The target was a flavin reductase from Micromonospora coxensis, or possibly one domain of it. Its site comprised the N-terminal tail, a nearby loop and adjoining helical surfaces, and the binder was an antibody Fv.

Target sequence: MVSGHLPRRPSWACRGCAEPWPCPAYRRRLRPAQQPLAVVVLTTQAVDAIRDLAEPPERVLRRFLWFTPLTEADCLAVLRSTGHA

Starting design: VH: DVQLQESGPSLVKPSQTLSLTCSVTGDSITSDDWSWIRKFPGNRLEYMGFVIDNGNTGYNPSLKSRISITRDTSKNQYYLDLNSVTTEDTATYYCANLDNDYWGQGTLVTVSA VL: DIVLTQSPATLSVTPGNSVSLSCRASQSVRIYLHWYQQKSHESPRLLIKYAAYRESGIPSRFSGSGSGTDFTLSINSVETEDFGMYFCQQSYTENSTFGGGTKLEIK

In silico complex, binder last:
Amino acid sequence: MVSGHLPRRPSWACRGCAEPWPCPAYRRRLRPAQQPLAVVVLTTQAVDAIRDLAEPPERVLRRFLWFTPLTEADCLAVLRSTGHA
Amino acid sequence: DVQLQESGPSLVKPSQTLSLTCSVTGDSITSDDWSWIRKFPGNRLEYMGFVIDNGNTGYNPSLKSRISITRDTSKNQYYLDLNSVTTEDTATYYCANLDNDYWGQGTLVTVSA
Amino acid sequence: DIVLTQSPATLSVTPGNSVSLSCRASQSVRIYLHWYQQKSHESPRLLIKYAAYRESGIPSRFSGSGSGTDFTLSINSVETEDFGMYFCQQSYTENSTFGGGTKLEIK
């Protein structure tokens, strides 16, 4: 399971297009049926990225998840579960 | 319905360039990512590299000095060139779109004097 | 490179019995572990992605578990069409790697 649009660690730029991960191509290709798994994968990646990036955890989570169908309540629950309130 | 088919020589001499073609039908190669994978005798699989929708490539570091993946969008084909082959490059070569689990049927290439 | 070690190398089973196939990574790959099936004279086929998520069209007798370094593919009530090779693959690092495979054969 490998795509040319994948994050490069520790920079979290796309290894294929150099755009910040999640890159525009990845976001455009994401179908509604794939979104539940994508949220799980993107959340896992965001946790890894918090360790690699010198950015506030809330900003990293927003960068990775803003284009997903999370509700405001879902976003607050994610922040609480990661210990970043 | 997406189909991939490998073509090229089945026998290549050491020191030559192994060149393969993947012909894609049912999708445009400019709308997705395309890879080469090989399977050695003894069933070991190796990811070789990719070309993406904008034409950029990425390669397995162990092959980076010898590999080139290119495409011809007018023919809807992409290509593998592997330079300076040895008998250790004997394998079945697959073209694939791994994100969608589309594979060609594979082509055996033997590198022999 | 991350080495994936699959065990056993060969697993003999009578149809109807259940089996588990192991994949162990030399370092953590989190959930970025995928399982493929390859039957004789066929191309690989994705079964399980991200450790536990069954690909569309894959029978429910296939399931995956694990995270980090230890992963398992389970086949509940093996059917005759299940015999063949099984490979794990990690996509955690840019240099994706495959395991050496487990051959599932009829007892």

All structures and binding effects described here were computed, not measured. Numbering is sequential along each chain rather than by an antibody scheme, and binder residues are marked heavy or light.

## Round 1: light position 34

Light His34→Lys made predicted binding far weaker than in the starting design. The histidine had rested against target Met1, and with lysine the complex could not be placed reliably. A flexible positive charge may have been poorly suited to the surroundings of the methionine, though there was no dependable structure to check this against. The starting sequence remained the working design.

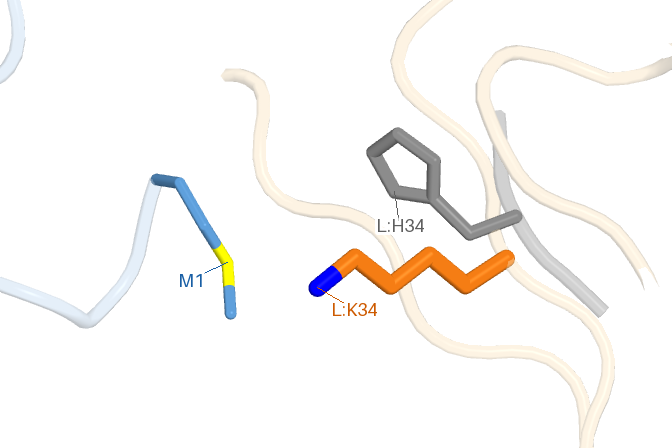
Light His34→Lys beside target Met1, with the old side chain in gray, the new one in orange and target residues in blue. Each close-up shows one of several predicted models, with close polar atoms joined by dashes; the text counts only contacts that most of the models share.

## Round 2: heavy position 54

Heavy Asn54→Tyr, in CDR-H2, was disfavored by the calculation and dropped. The asparagine had only grazed target Gly16 and Cys17, and the tyrosine found no lasting partner. Heavy Asp33 also lost its hydrogen bond to target Ser3 and its salt bridge to target Arg29, while heavy Tyr47 came off target Val2. The bulky ring probably disturbed its neighbours without contributing anything itself.

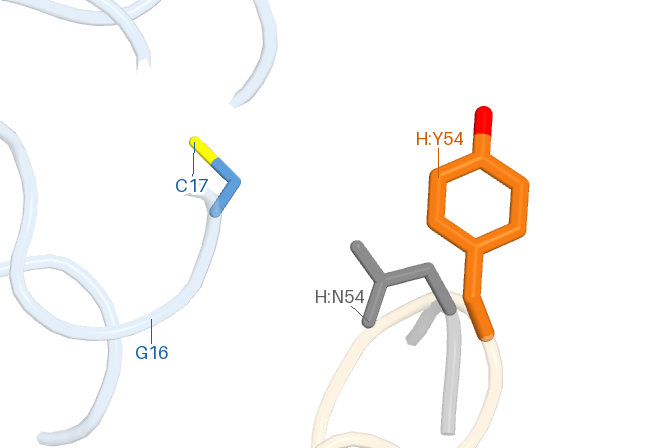
Heavy Asn54→Tyr with target Gly16 and Cys17.

## Round 3: heavy position 99

Heavy Asp99→Met, in CDR-H3, left predicted binding about the same and was not kept. Aspartate had lain against target Ser3, whereas methionine spread along target Met1, Val2 and Ser3. Covering more of the tail with a flexible, nonpolar side chain was apparently not enough to help.

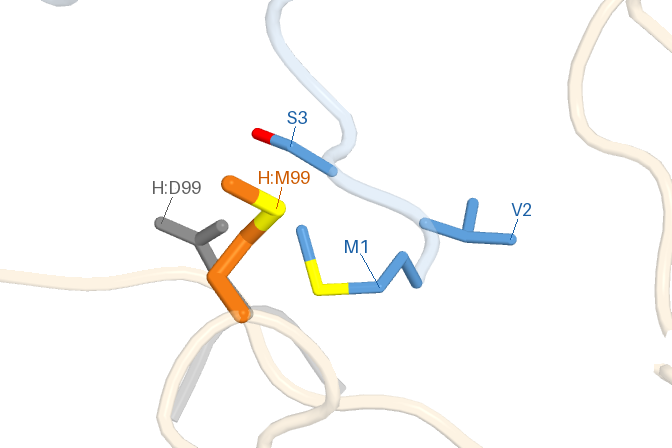
Heavy Asp99→Met alongside target Met1, Val2 and Ser3.

## Round 4: light position 32

Light Tyr32→Gly was predicted to boost binding and entered the working design. This CDR-L1 tyrosine had made only glancing contact with target Val41, Thr44 and Gln45, and glycine made none that persisted. Light Tyr92, however, gained a hydrogen bond to target Asp48, while light Gln89 lost its packing against target Met1. Removing an underused ring may have let the light-chain loops settle more comfortably against the helix.

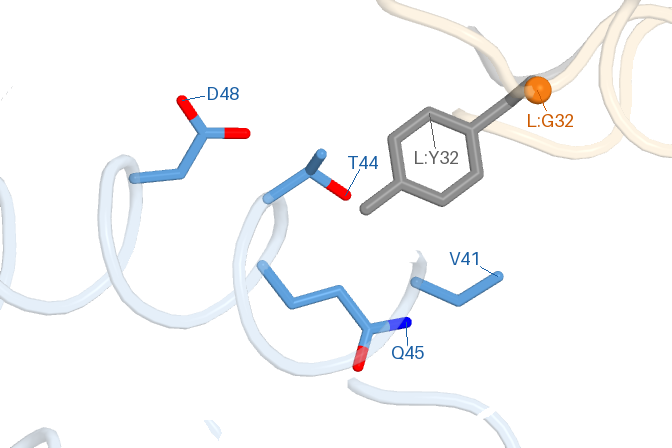
Light Tyr32→Gly near target Val41, Thr44, Gln45 and Asp48.

## Round 5: heavy position 53

The predicted effect of heavy Asp53→Glu was positive, and the mutation was carried forward. Both acids formed a hydrogen bond with target His5 and a salt bridge with target Arg29. The differences lay elsewhere, as heavy Ile52 now reached target Cys17 and light Tyr92 leaned against target Asp48. The extra methylene plausibly preserved the polar contacts while giving CDR-H2 room to adjust.

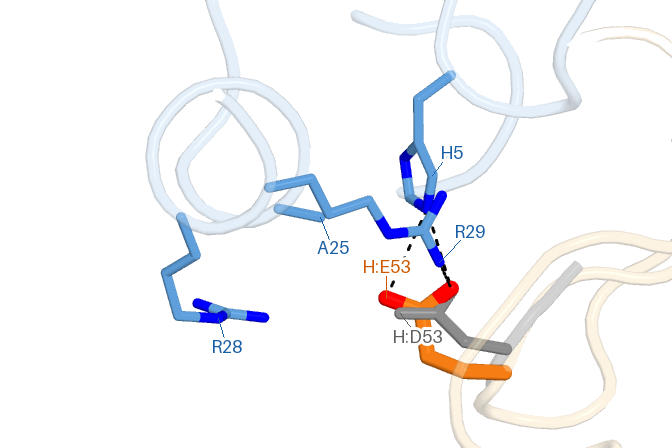
Heavy Asp53→Glu with target His5, Ala25, Arg28 and Arg29.

## Round 6: light position 91

With light Ser91→Asp, in CDR-L3, predicted binding was weaker, so serine stayed. It had hydrogen-bonded to the backbone of target Met1 and sat against target Val2. Aspartate touched both residues but lacked the hydrogen bond. A carboxylate is costly to strip of water, and these nonpolar side chains probably offered little in return.

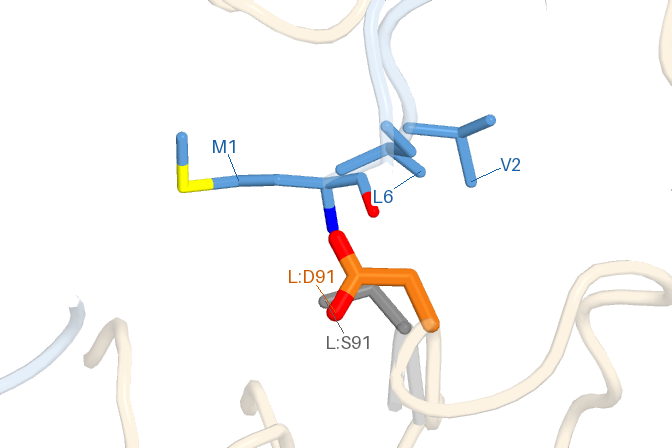
Light Ser91→Asp near target Met1, Val2 and Leu6.

## Round 7: light position 96

Light Ser96→Arg was strongly disfavored by the calculation and discarded. The small CDR-L3 serine had just brushed target Val2, and the arginine variant gave no trustworthy arrangement of the complex. One likely reading is that a long, charged side chain crowded the space occupied by the tail.

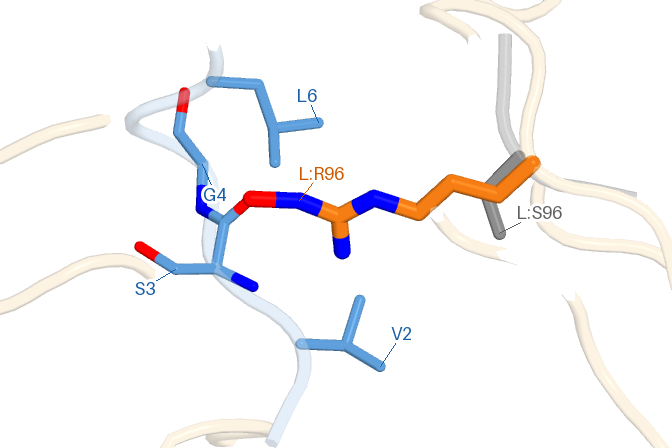
Light Ser96→Arg with target Val2, Ser3, Gly4 and Leu6.

## Round 8: heavy position 33

Heavy Asp33→Glu, in CDR-H1, was predicted to diminish binding sharply and was rejected. Glutamate kept the aspartate's hydrogen bonds to target Ser3 and the target Gly4 backbone, as well as its salt bridge to target Arg29, and even added packing against the tail. But the contacts gained in round 5, with target Cys17 and Asp48, disappeared. The longer side chain may have shifted the partners out of register, although the contacts hardly explained so large a penalty.

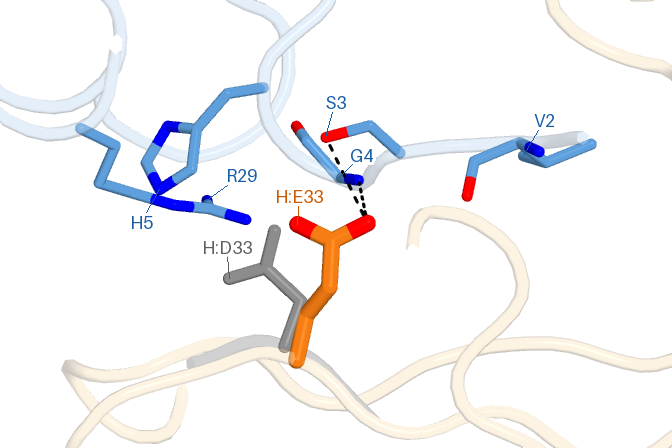
Heavy Asp33→Glu among target Ser3, Gly4, His5 and Arg29.

## Round 9: heavy position 99

Heavy Asp99→Tyr gave stronger predicted binding and joined the working design. By this stage the aspartate had been hydrogen-bonding to the backbone of target Met1 and, through its own backbone, to that of target Val2. Tyrosine instead lay against target Arg29, which lost its salt bridges to heavy Asp32 and Glu53.

The tail's contacts rearranged too. Light Tyr50 replaced light Ser91 as a hydrogen-bond partner of the target Met1 backbone, and light Gln89 met target Val2. On the helix, light Arg30 gained contact with target Thr44. Aromatic rings pair well with arginine, and one may have been more useful here than another acid in an already acidic patch.

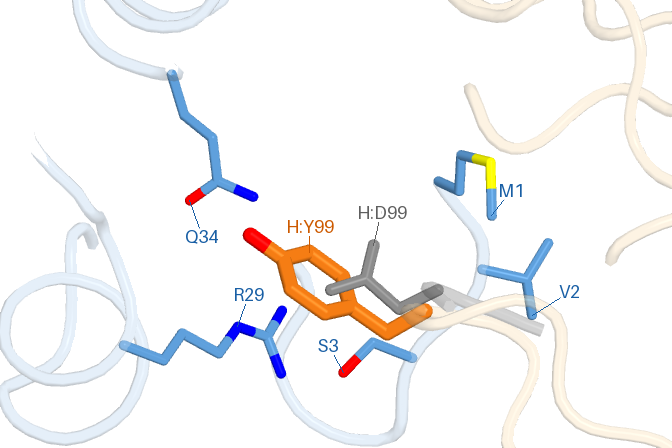
Heavy Asp99→Tyr with target Met1, Val2, Ser3, Arg29 and Gln34.

## Round 10: heavy position 33

For heavy Asp33→Gln the predicted effect was strongly negative, and aspartate was retained. The neutral amide still bonded to the backbone of target Gly4 but lost the hydrogen bond to target Ser3 and the salt bridge to target Arg29. Heavy Phe50 and Ile52 also gave up some packing. Since glutamate had fared badly with its charge intact, the short reach of aspartate probably mattered, and lost charge could not account for both results.

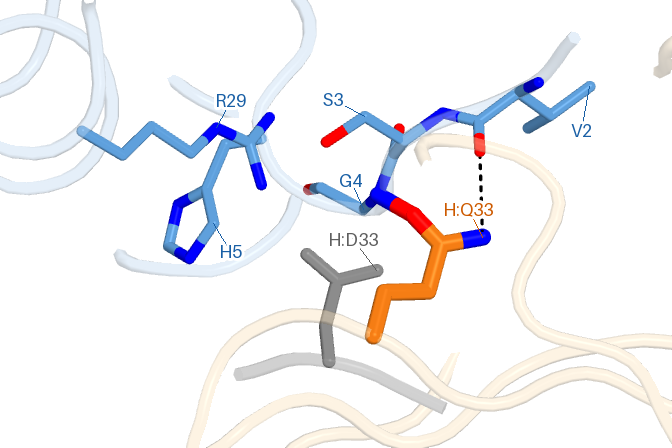
Heavy Asp33→Gln near target Ser3, Gly4, His5 and Arg29.

## Round 11: light position 50

Light Tyr50→Trp, in CDR-L2, was essentially neutral in the calculation, and the working design kept tyrosine. Both rings covered target Leu37 and Val41. Tryptophan lost the tyrosine's packing and hydrogen bond with target Met1, but light Tyr36 picked up a bond to that backbone, which may have compensated. Either aromatic seemed to suit this hydrophobic helix face.

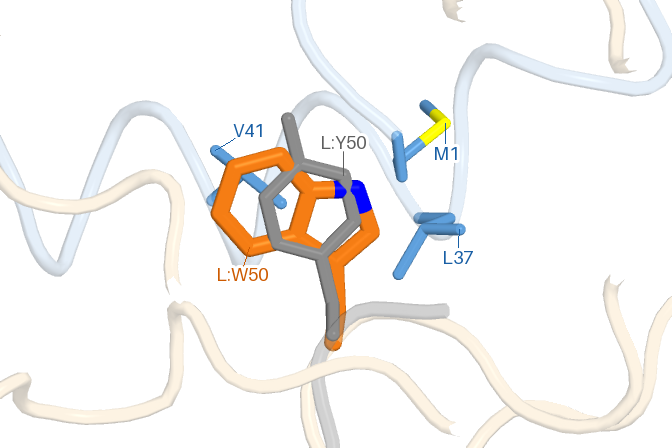
Light Tyr50→Trp beside target Met1, Leu37 and Val41.

## Round 12: light position 91

Predicted binding was much weaker after light Ser91→His, which was set aside. Histidine kept the serine's contact with target Val2, reached target Leu6 and hydrogen-bonded to the backbone of target Ser3. Meanwhile heavy Asp33, Phe50 and Ile52 lost packing against target Ser3, Gly16 and His5, respectively. The ring may have displaced the tail from the heavy chain. Together with round 6, this suggested a need for a small, neutral residue.

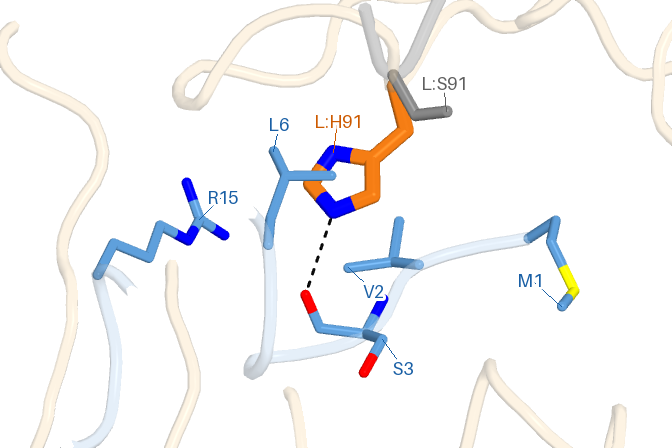
Light Ser91→His with target Met1, Val2, Ser3 and Leu6.

## Round 13: heavy position 53

Heavy Glu53→Asp, a return to the starting residue, was predicted to diminish binding greatly, so glutamate remained. Aspartate held the hydrogen bond to target His5 but no longer nestled against it. Heavy Ile52 came away from target His5 and Cys17, and heavy Phe50 from target Gly16. As in round 5, the longer acid appeared to support CDR-H2 packing, and the difference was larger now that heavy Tyr99 was present.

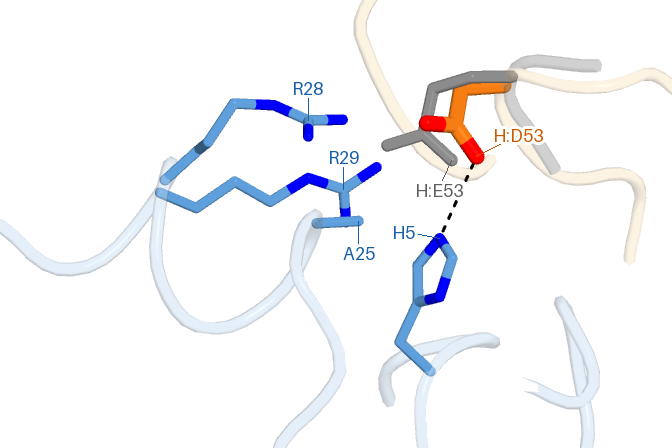
Heavy Glu53→Asp near target His5, Ala25, Arg28 and Arg29.

## Round 14: light position 31

The calculation heavily disfavored light Ile31→Met, in CDR-L1, and it was not adopted. Isoleucine had rested on target Val41, and methionine touched target Val40 as well. Around target Met1, packing from light Leu46 and the hydrogen bond from light Tyr50 were lost, while light Tyr36 and Gln89 gained hydrogen bonds. The stiffer, branched isoleucine may have seated the helix better, but these exchanges did not clearly explain the size of the drop.

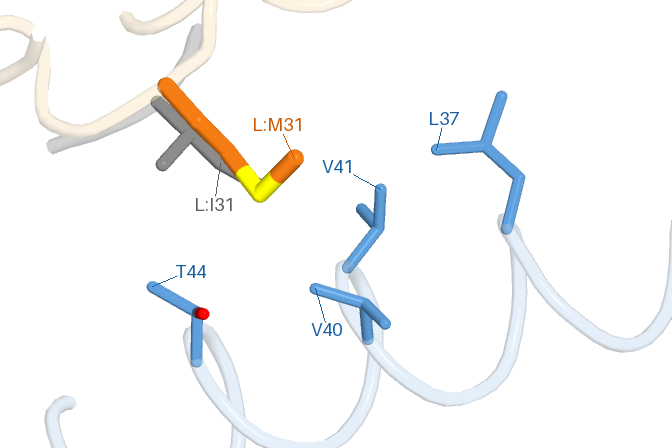
Light Ile31→Met with target Leu37, Val40, Val41 and Thr44.

## Round 15: heavy position 99

Heavy Tyr99→Phe had no appreciable predicted effect, and tyrosine stayed. Phenylalanine lay against target Arg29 just as tyrosine had, with no changes elsewhere. Because the two differ only by a hydroxyl, the benefit in round 9 most likely came from the ring.

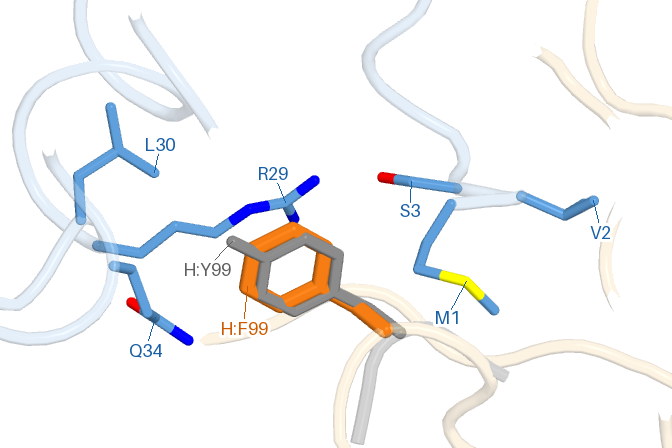
Heavy Tyr99→Phe with target Met1, Ser3, Arg29, Leu30 and Gln34.

## Round 16: light position 92

Light Tyr92→Arg, in CDR-L3, weakened predicted binding and was left out. Tyrosine had hydrogen-bonded to both target Arg9 and Asp48 while resting against the latter. Arginine formed a salt bridge with target Asp48 but brought its positive charge close to target Arg9. A neutral hydroxyl, able to donate and accept hydrogen bonds, seemed better suited to a spot between opposite charges.

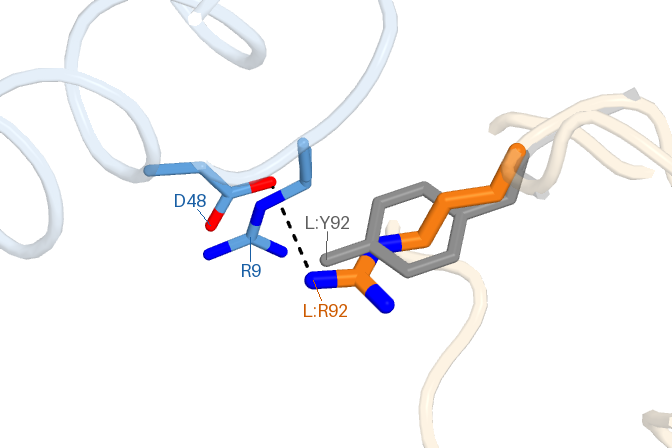
Light Tyr92→Arg with target Arg9 and Asp48.

## The final design

The best design combined light Tyr32→Gly with heavy Asp53→Glu/Asp99→Tyr. Its predicted binding was far stronger than that of the starting design, and its interface was modelled with confidence.

Final design: VH: DVQLQESGPSLVKPSQTLSLTCSVTGDSITSDDWSWIRKFPGNRLEYMGFVIENGNTGYNPSLKSRISITRDTSKNQYYLDLNSVTTEDTATYYCANLYNDYWGQGTLVTVSA VL: DIVLTQSPATLSVTPGNSVSLSCRASQSVRIGLHWYQQKSHESPRLLIKYAAYRESGIPSRFSGSGSGTDFTLSINSVETEDFGMYFCQQSYTENSTFGGGTKLEIK

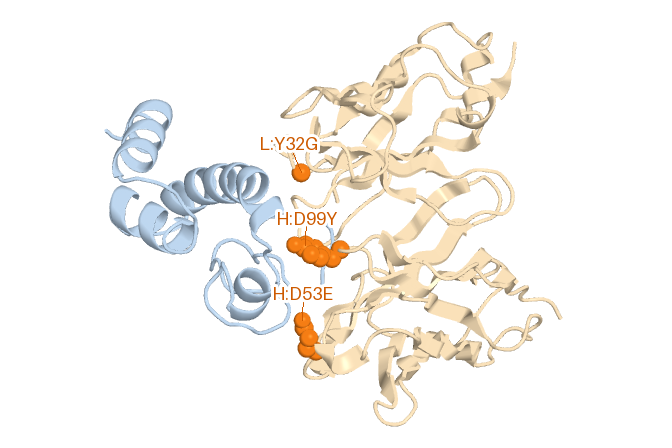
The whole final complex, with the target in pale blue, the binder in pale orange and side chains that differ from the start as orange spheres.

## What the predictions favored

The predictions favored a close fit around the target's N-terminal tail. Light His34, Leu46, Lys49 and Tyr50 surrounded target Met1, while heavy Tyr47 and Leu98 and light Gln89, Ser91 and Ser96 enclosed target Val2. Small, neutral side chains were preferred at light 91 and 96, and histidine over lysine at light 34.

On the heavy chain, acid length mattered, with aspartate favored at 33 for target Ser3, Gly4 and Arg29, and glutamate at 53 for target His5. Heavy Phe50 and Ile52 supplied nonpolar packing against the tail and loop, and heavy 99 did best as tyrosine or phenylalanine against target Arg29.

Along the helix, the calculation preferred isoleucine to methionine at light 31 and glycine to tyrosine at light 32. It accepted either aromatic tried at light 50, and favored tyrosine at light 92 between target Arg9 and Asp48. The salt bridges from light Arg30 to target Asp48 and from light Glu94 to target Arg8 persisted but were never tested.

The changes to avoid, by these predictions, were new charge or bulk in the tail's pocket, a longer side chain at heavy 33, a large ring at heavy 54 and a positive charge beside target Arg9.